Engineer: The target is methylmalonyl-CoA epimerase from Eubacteriales: MKVKKLDHIGIITTALEEVLPVYTELLGLECHGEEILPGGEAKTVFIPCGDVELELLAATSPDSQTAQYFKAKGPGIDHFALEVDDINEAVEYLKSKGVKMVDQVPRPGAGGSMIAFISPEDAGGISLELCEKPKQ

The starting antibody Fv, with heavy chain (HC) and light chain (LC) each numbered sequentially: VH: QVQLVQSGAEVKKPGSSVKVSCKASGYTSTDYFFHWVRQAPGQGLEWIGWIYLKTGKTEYNEKFKGKATITADESTNTAYMELSSLRSEDTAVYYCARTDLEDYPFYWGQGTLVTVSS VL: DIQMTQSPSTLSASVGDRVTITCRSSQSILRVTAGGRFEWYQQKPGKAPKLLIYKISKLQSGVPARFSGSGSGTEFTLTISSLQPDDFATYYCFQFYVTPYTFGQGTKVEVK

Predicted structure:
């Protein structure tokens, strides 16, 4: 299993439209379109910042479990995502080493990626995502 | 609509083994986890393990490693659990259940009573 | 491993009572997306568990509106707003966030 790079940082927002101008208007960063995540409960905006993207997350509905989670955790950095070369091999490798996975098999994520989360208990209290990008 | 049908009740002697089946119908995708859950008489529920039908990969509750073996037949949407070296403490209802990658909800089979007595 | 602890273990109640059952996890079981991996089940003797609530707070189809779920992180509740005769049963919480997946020990709701 090979980690290729830090791919993105996931950031919880409670009012995306209020926060986004800080990045785009004040800091001059470019926003790459809005995407609804698989499952439909969260939306994201990606902001490239060098070789890393900022993933600004908002709930699509105030009634969802995702919205409750975002309110409980509060706005801020939620997770880091590391790109791997083969996510199926990475998940199996980590499990063979006794690492607890939140996702037992890879699942769809943003931008056609496949993702799997490591349990924060085994990642120093950090929500750590593995991702494999779709073929270009 | 998804339905899970388990094999019938079994009466077994100590030291023998038993194989319980669980067939899913009403859906043809193999992106499911089958789970096995135990409930001893008058007791709560204990998760035994899962199998991912598409790949045959498994994970077990450590408590049941060496006792339970979970297998599946992708072509028939059927999961199996074999319990080995049966003891009276293995007397329980064994449920199968199914989840998909979307993390909701578990669908349960009707349960299979396994009775271990001399 | 995540321990799920229910309270109370047994609850005596009358028809019409508001009933609240608490489930506490030893670790946070929240996910970033796609809802919580936390469910409430009702079980009657000789029957398979019946799903009441999924994703912490979503009511399963066919379950009466008097049932509700709430919670986040480590503390979750099942509430029955007005207990009915059909509601005397044992209730289990269940996490499938990380393996081994675990149930609470159960809460028996019985007639007073």
């Amino acid at each position: 299993m090979k980690v290729k790079k830090l791919d993105h940082i996931g950031i919880i927002t409670t009012a995306l439209e209020e926060v986004l101008p800080v990045y785009t208007e004040l800091l001059g960063l470019e926003c790459h379109g809005e995407e609804i995540l698989p499952g439909g409960e969260a939306k994201t905006v990606f902001i490239p910042c060098g070789d890393v993207e900022l993933e600004l997350l908002a709930a699509t509905s105030p009634d969802s479990q995702t919205a409750q989670y975002f309110k409980a955790k509060g706005p801020g950095i939620d997770h880091f995502a590391l790109e791997v070369d083969d996510i199926n091999e990475a998940v199996e490798y980590l499990k063979s080493k006794g690492v607890k996975m939140v996702d037992q098999v890879p699942r769809p994520g943003a931008g056609g990626s496949m993702i799997a989360f490591i349990s924060p208990e085994d990642a120093g209290g950090i929500s750590l995502e593995l991702c494999e990008k779709p073929k270009q | 609509q998804v339905q899970l049908v388990q094999s019938g009740a079994e009466v077994k002697k100590p030291g023998s083994s038993v194989k319980v089946s669980c067939k899913a119908s009403g859906y043809t995708s193999t992106d499911y986890f089958f789970h096995w859950v135990r409930q001893a008489p008058g007791q709560g529920l204990e998760w035994i393990g899962w199998i991912y039908l598409k790949t045959g990969k498994t994970e077990y509750n450590e408590k049941f490693k060496g006792k339970a073996t979970i297998t599946a037949d992708e072509s028939t949407n059927t999961a199996y659990m074999e319990l080995s070296s049966l003891r009276s403490e293995d007397t329980a209802v064994y449920y199968c259940a199914r989840t998909d990658l979307e993390d909701y909800p578990f669908y349960w089979g009707q349960g299979t009573l396994v009775t271990v007595s001399s | 491993d995540i321990q799920m602890t229910q309270s109370p273990s047994t609850l005596s109640a009358s028809v019409g009572d508001r009933v609240t059952i608490t489930c506490r996890s030893s670790q946070s079981i929240l996910r970033v997306t796609a809802g919580g991996r936390f469910e409430w089940y009702q079980q009657k003797p000789g029957k398979a568990p019946k799903l009441l609530i999924y994703k912490i707070s979503k009511l399963q189809s066919g379950v009466p509106a008097r049932f509700s779920g709430s919670g986040s992180g480590t503390e979750f509740t099942l509430t029955i707003s007005s207990l009915q005769p059909d509601d005397f049963a044992t209730y289990y919480c269940f996490q499938f966030y990380v393996t081994p997946y675990t149930f609470g020990q159960g809460t028996k709701v019985e007639v007073k």

Analyst: All structures and changes in binding here are computed, and none has been confirmed by measurement.

Engineer: What does phenylalanine in place of LC Val32, in CDR-L1, do?

Analyst: It is predicted to be advantageous and gives us the working design. Valine rests against the target's Asp78 and Phe117, whereas phenylalanine reaches Leu37, Leu57, Tyr69, Phe70 and His79. The ring probably fills this largely hydrophobic pocket better. Next door, LC Thr33 gains a hydrogen bond to target Arg107.

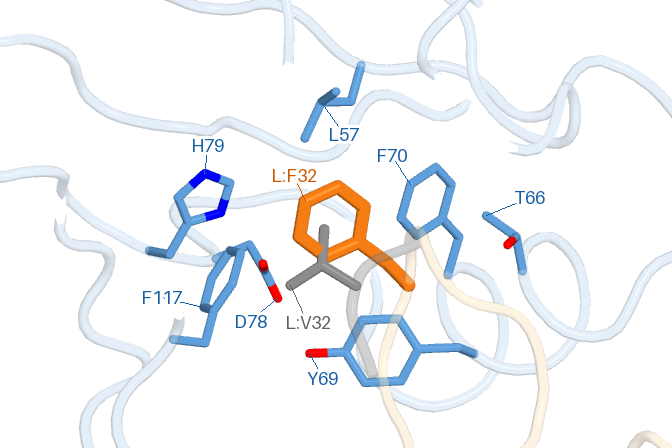
Phenylalanine in place of LC Val32 near target Leu57, Tyr69, Phe70 and His79, with the old side chain gray, the new orange and the target blue. Each close-up shows one of several predicted models, with close polar atoms joined by dashes; the discussion ignores those that don't recur across predictions.

Engineer: What about glutamine in place of HC Thr99, glutamate in place of HC Asp103, glutamate in place of LC Thr33 and asparagine in place of LC Gly36?

Analyst: This variant comes out ahead in the prediction, so all four mutations carry forward. LC Glu33 replaces the hydrogen bond to target Arg107 with packing and a salt bridge. LC Asn36 lies against target Gln65, which glycine only grazes. Neither HC position makes lasting contact, before or after. The charge pairing is a plausible cause, but no mutation is isolated.

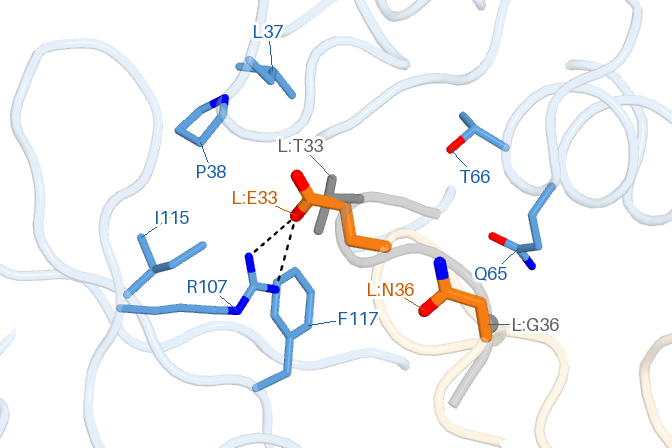
Glutamate in place of LC Thr33 and asparagine in place of LC Gly36, with target Gln65 and Arg107.

Engineer: And serine in place of HC Lys57, in CDR-H2?

Analyst: It is predicted to bind far more weakly, so lysine stays. Lysine lies against Glu92 on a target helix, while serine loses that contact and only brushes Lys95. Length, positive charge or both probably matter beside this acidic residue.

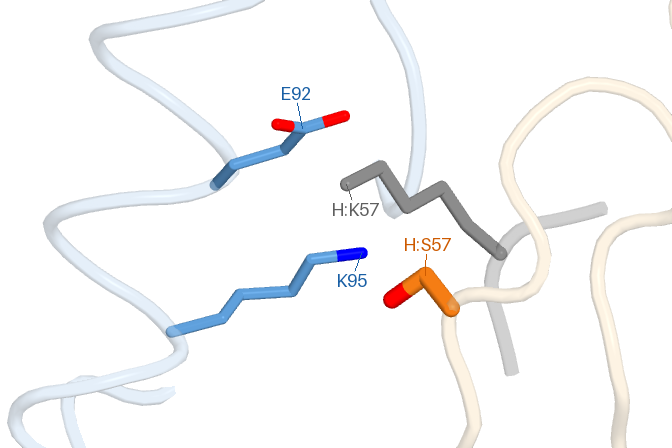
Serine in place of HC Lys57, with target Glu92 and Lys95.

Engineer: How does asparagine in place of LC Ser57, in CDR-L2, fare?

Analyst: It is predicted to be tolerated, with little change, and is not adopted. Serine has no lasting target contact, and asparagine merely skims the target's Gln65 and Gln68, probably too lightly to matter.

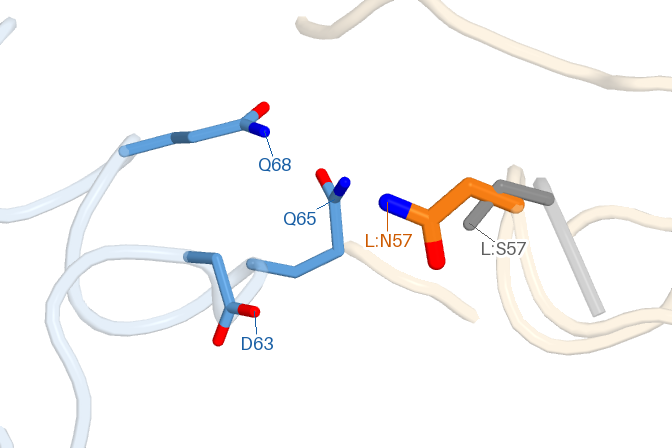
Asparagine in place of LC Ser57, with target Asp63, Gln65 and Gln68.

Engineer: What happens with serine in place of LC Arg31?

Analyst: The predicted effect is about neutral, and arginine remains. In the working design it leans on target Pro120, while serine just grazes Tyr69 and Val102. LC Phe32 gains contact with target Phe117, and LC Glu33 loses its packing against Arg107. These shifts may cancel, and arginine appears dispensable here.

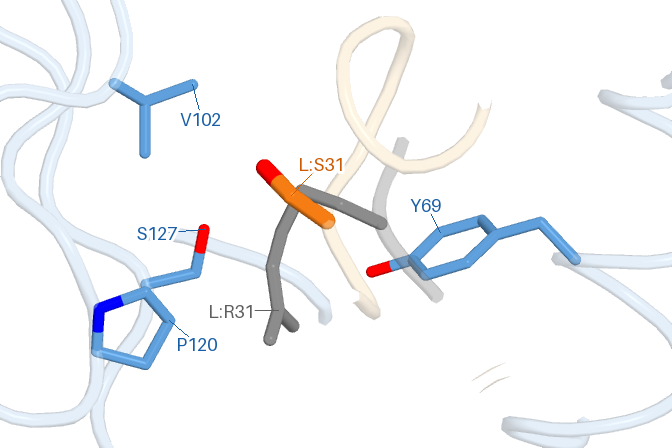
Serine in place of LC Arg31, with target Tyr69, Val102 and Pro120.

Engineer: And tyrosine in place of LC Leu30?

Analyst: It comes out behind in the prediction and is dropped. Tyrosine keeps leucine's contact with target Tyr69 and adds a hydrogen bond to the Gln65 backbone. However, HC Leu101, LC Arg31 and LC Phe32 lose target Val105, Pro120 and Leu37, respectively. HC Glu102 gains a hydrogen bond to the target's Gln104 backbone but presses against Asp103, a like charge. The larger ring may shift the whole antibody, costing more than the new bonds repay.

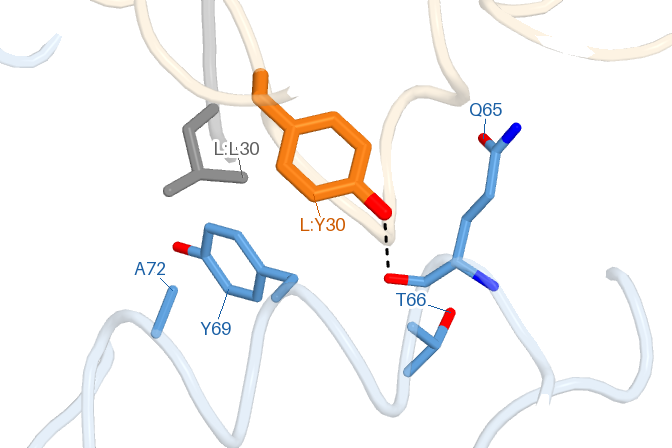
Tyrosine in place of LC Leu30, with target Gln65, Thr66 and Tyr69.

Engineer: Take arginine in place of HC Tyr52, phenylalanine in place of HC Leu101, glutamine in place of LC Gly35 and glycine in place of LC Tyr97.

Analyst: The set is predicted to be highly damaging and is discarded. In the working design, HC Tyr52 and Leu101 cover target Val105, LC Tyr97 covers Val102, and LC Gly35 skims Gln65. The variant has no reliable modelled placement, so its contacts are unknown. Disturbing the cover over both valines is a possible cause.

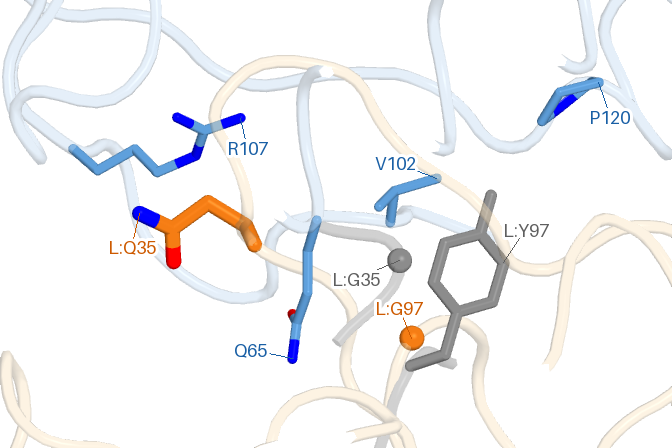
Glycine in place of LC Tyr97 and glutamine in place of LC Gly35, with target Gln65, Val102 and Pro120.

Engineer: Within the LC, what about alanine in place of Leu30, tyrosine in place of Phe32, isoleucine in place of Gly35 and valine in place of Tyr97?

Analyst: The predicted effect is strongly negative, and none is kept. LC Ala30 still meets target Tyr69, and LC Ile35 adds packing against Gln65 and Tyr69. LC Tyr32 trades target Leu37, Ala42 and Thr66 for Asp78 and Phe117, while LC Val97 scarcely reaches Val102. A hydroxyl may suit the pocket poorly, or the lost ring at LC 97 may matter, but these effects cannot be separated.

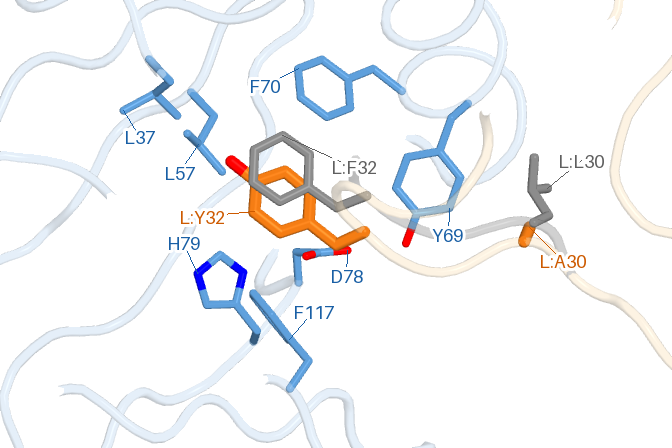
Tyrosine in place of LC Phe32 and alanine in place of LC Leu30, with target Leu57, Tyr69, Phe70 and Asp78.

Engineer: Consider arginine in place of HC Lys57, isoleucine in place of HC Leu101, leucine in place of LC Arg37 and leucine in place of LC Tyr97.

Analyst: This variant falls far behind in the prediction and is set aside. The original residues meet target Glu92, Val105, Asp103 and Val102, respectively, but the new complex is too uncertain to read. LC Arg37 makes a salt bridge with target Asp103 and a hydrogen bond to the Val102 backbone. Leucine's side chain can supply neither, which may contribute.

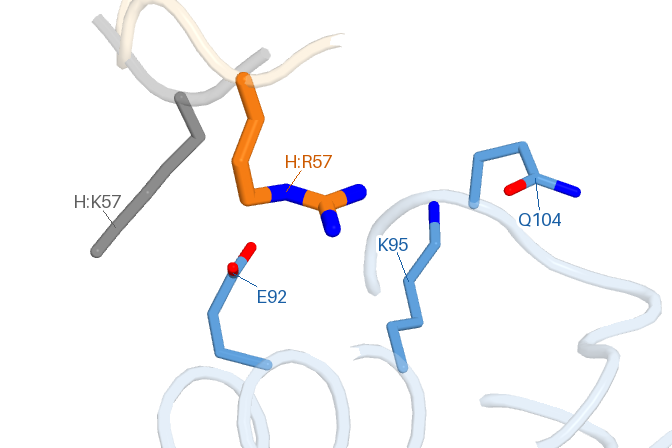
Arginine in place of HC Lys57, with target Glu92, Lys95 and Gln104.

Engineer: What does leucine in place of LC Ala34 do?

Analyst: Weaker binding is predicted, so alanine stays. Alanine lightly touches target Val102, whereas leucine lies against Arg107. LC Glu33 gains target Leu37 and LC Ser57 hydrogen bonds to Gln65, but LC Arg31 loses Pro120. The extra bulk may push CDR-L1 into a poorer fit.

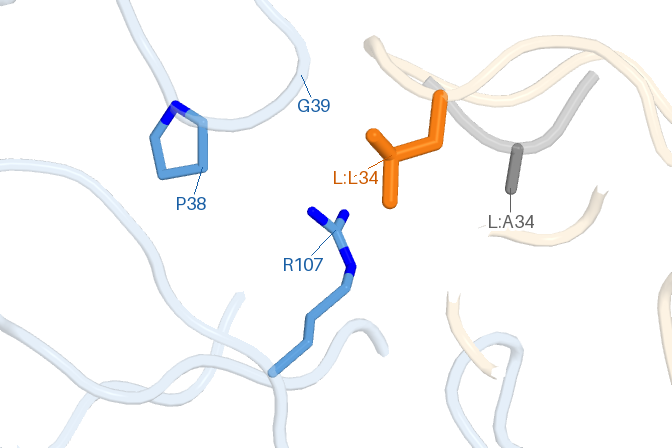
Leucine in place of LC Ala34, with the old binder laid onto the new pose beside target Pro38, Gly39 and Arg107.

Engineer: And arginine in place of HC Lys57 on its own?

Analyst: It is predicted to be tolerated, without a gain, so lysine remains. Arginine preserves the contact with target Glu92, although HC Leu101 loses Val105. Set beside serine, this suggests that a long, basic side chain suits the position. It also makes arginine an unlikely sole cause of the earlier combination's loss.

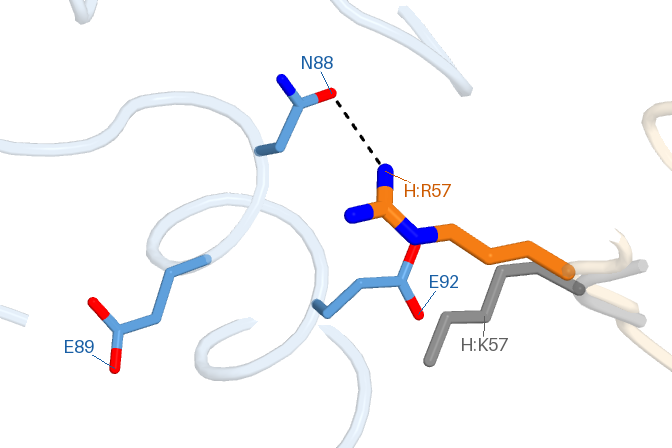
Arginine in place of HC Lys57, with target Asn88, Glu89 and Glu92.

Engineer: How about these LC mutations: glutamate in place of Arg31, tryptophan in place of Phe32, tyrosine in place of Ile56 and glycine in place of Tyr97?

Analyst: They are predicted to be severely damaging together, and none carries forward. The original residues touch the target at Pro120, the hydrophobic pocket, Gln65 (lightly) and Val102, respectively. No dependable arrangement emerges for the variant. Tryptophan might overfill the pocket and glycine might leave Val102 exposed, but both ideas are conjecture.

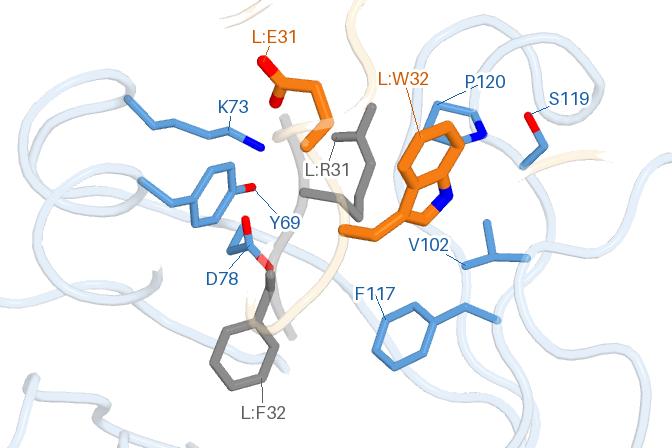
Tryptophan in place of LC Phe32 and glutamate in place of LC Arg31, laid onto the earlier design's pose beside target Tyr69, Asp78, Phe117 and Pro120.

Engineer: What about histidine in place of LC Arg31?

Analyst: This variant is predicted to bind more tightly and becomes the working design. Histidine keeps arginine's contact with target Pro120 and adds Val102 and Phe117. A compact ring probably fits this nonpolar patch better than either a long, charged arginine or a small serine.

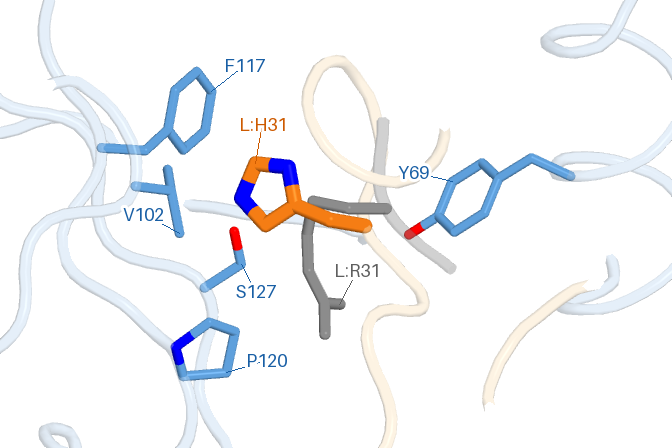
Histidine in place of LC Arg31, with target Val102, Phe117 and Pro120.

Engineer: Take aspartate in place of HC Lys57, serine in place of LC His31, asparagine in place of LC Glu33 and leucine in place of LC Arg37.

Analyst: The prediction puts this far behind, so the working design stands. HC Asp57 sets a negative charge beside target Glu92, and HC Glu59 loses its salt bridge with Lys95. LC Ser31 gives up histidine's packing, LC Asn33 loses the salt bridge with target Arg107, and LC Leu37 loses both Asp103 and Val102. Lost charge pairing probably contributes, though no single mutation can be blamed.

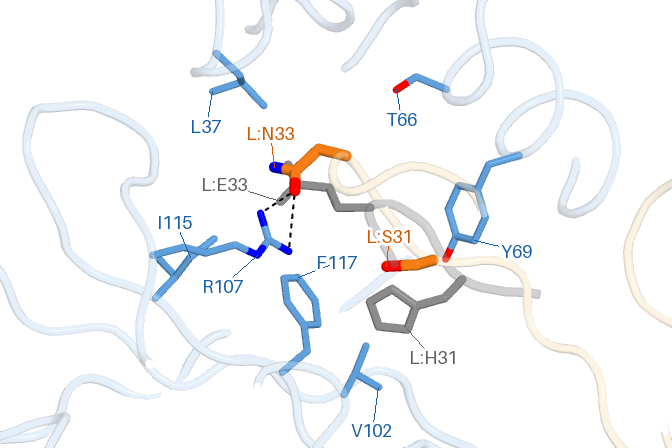
Asparagine in place of LC Glu33 and serine in place of LC His31, with target Val102, Arg107 and Phe117.

Engineer: And tyrosine in place of LC Ala34?

Analyst: The predicted effect is sharply negative, and alanine is retained. Alanine now nestles against target Val102. Tyrosine keeps that contact, reaches Phe117, and hydrogen bonds to Asp103 and Arg107, but LC Arg37 loses its salt bridge with Asp103. As with leucine, a bulky residue seems to gain contacts at its neighbours' expense.

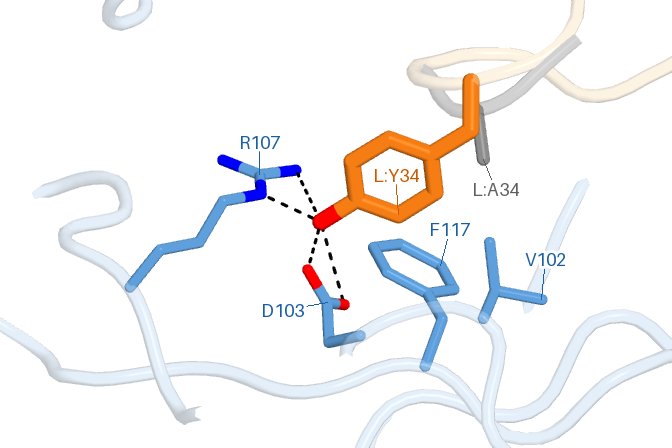
Tyrosine in place of LC Ala34, with target Val102, Asp103, Arg107 and Phe117.

Engineer: What does lysine in place of LC Tyr97, in CDR-L3, do?

Analyst: It is predicted to bind more weakly and is not kept. Tyrosine lies against target Val102, while lysine only brushes Met101, Val102, Gln104 and Glu121. LC Glu33 also loses its packing against target Arg107. A broad ring probably covers the valine better than a flexible, charged chain.

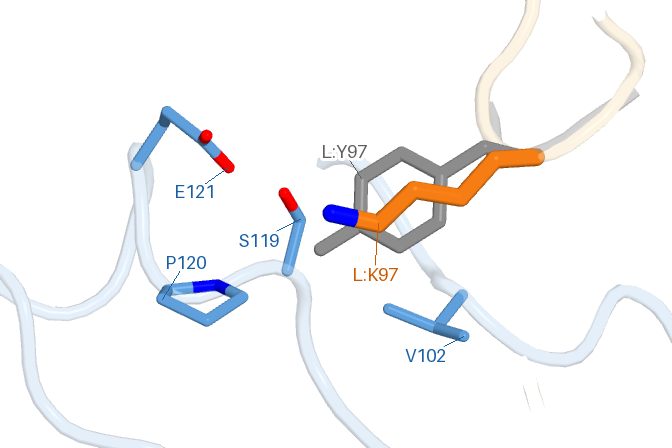
Lysine in place of LC Tyr97, with target Val102, Pro120 and Glu121.

Engineer: What about serine in place of HC Glu102, aspartate in place of HC Glu103, lysine in place of HC Pro105 and proline in place of LC Phe32?

Analyst: This variant comes out far behind in the prediction and is discarded. The HC positions, all in CDR-H3, have no lasting target contact either way. LC Pro32 keeps only Tyr69 and Phe70 of the target pocket, and LC His31 loses Pro120. LC Glu33 exchanges its salt bridge with target Arg107 for a backbone hydrogen bond and approaches the like-charged Glu55. An underfilled pocket and reshaped CDR-L1 are plausible causes, though the HC mutations could act indirectly.

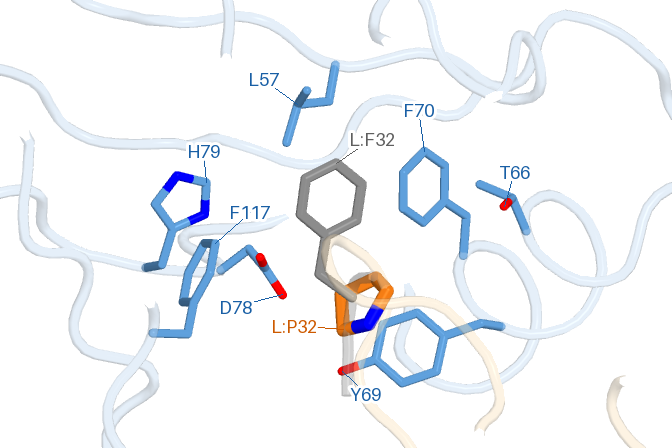
Proline in place of LC Phe32, with target Leu57, Tyr69, Phe70 and His79.

Engineer: Which design is best overall?

Analyst: The one carrying HC Gln99 and Glu103 with LC His31, Phe32, Glu33 and Asn36. It is predicted to bind far more tightly than the start, with a confidently modelled interface: VH: QVQLVQSGAEVKKPGSSVKVSCKASGYTSTDYFFHWVRQAPGQGLEWIGWIYLKTGKTEYNEKFKGKATITADESTNTAYMELSSLRSEDTAVYYCARQDLEEYPFYWGQGTLVTVSS VL: DIQMTQSPSTLSASVGDRVTITCRSSQSILHFEAGNRFEWYQQKPGKAPKLLIYKISKLQSGVPARFSGSGSGTEFTLTISSLQPDDFATYYCFQFYVTPYTFGQGTKVEVK

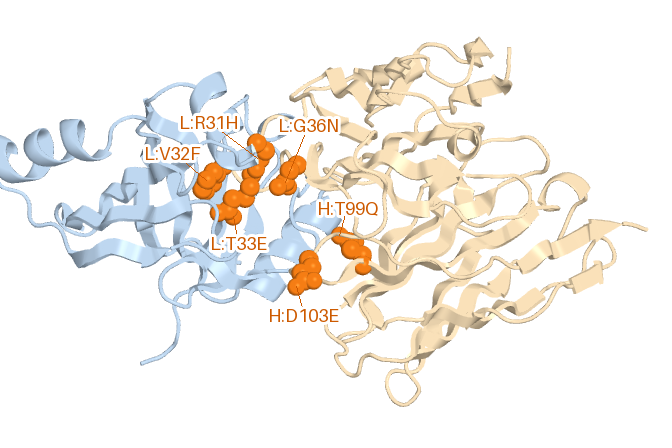
The whole final complex, with the target pale blue, the binder pale orange and side chains that differ from the start as orange spheres.

Engineer: What does this target want from a binder?

Analyst: The predictions favor a closely fitted CDR-L1. Phenylalanine at LC 32 fills the target pocket around Leu57, Tyr69 and Phe70, and histidine at LC 31 covers Val102, Phe117 and Pro120. Each improves the prediction on its own. Leucine suits LC 30, a small residue suits LC 34, and tyrosine suits LC 97. HC Phe33, Trp50, Tyr52 and Leu101 cover target Gln104 and Val105, though none is varied alone.

They also favor complementary charges, with lysine or arginine at HC 57 beside target Glu92. Less directly, they support LC Glu33 opposite Arg107, LC Arg37 opposite Asp103 and HC Glu59 opposite Lys95.

The predictions argue against bulk at LC 34, tyrosine at LC 30, lysine at LC 97 and serine at HC 57. Above all, they warn against adding contacts that displace existing packing or salt bridges.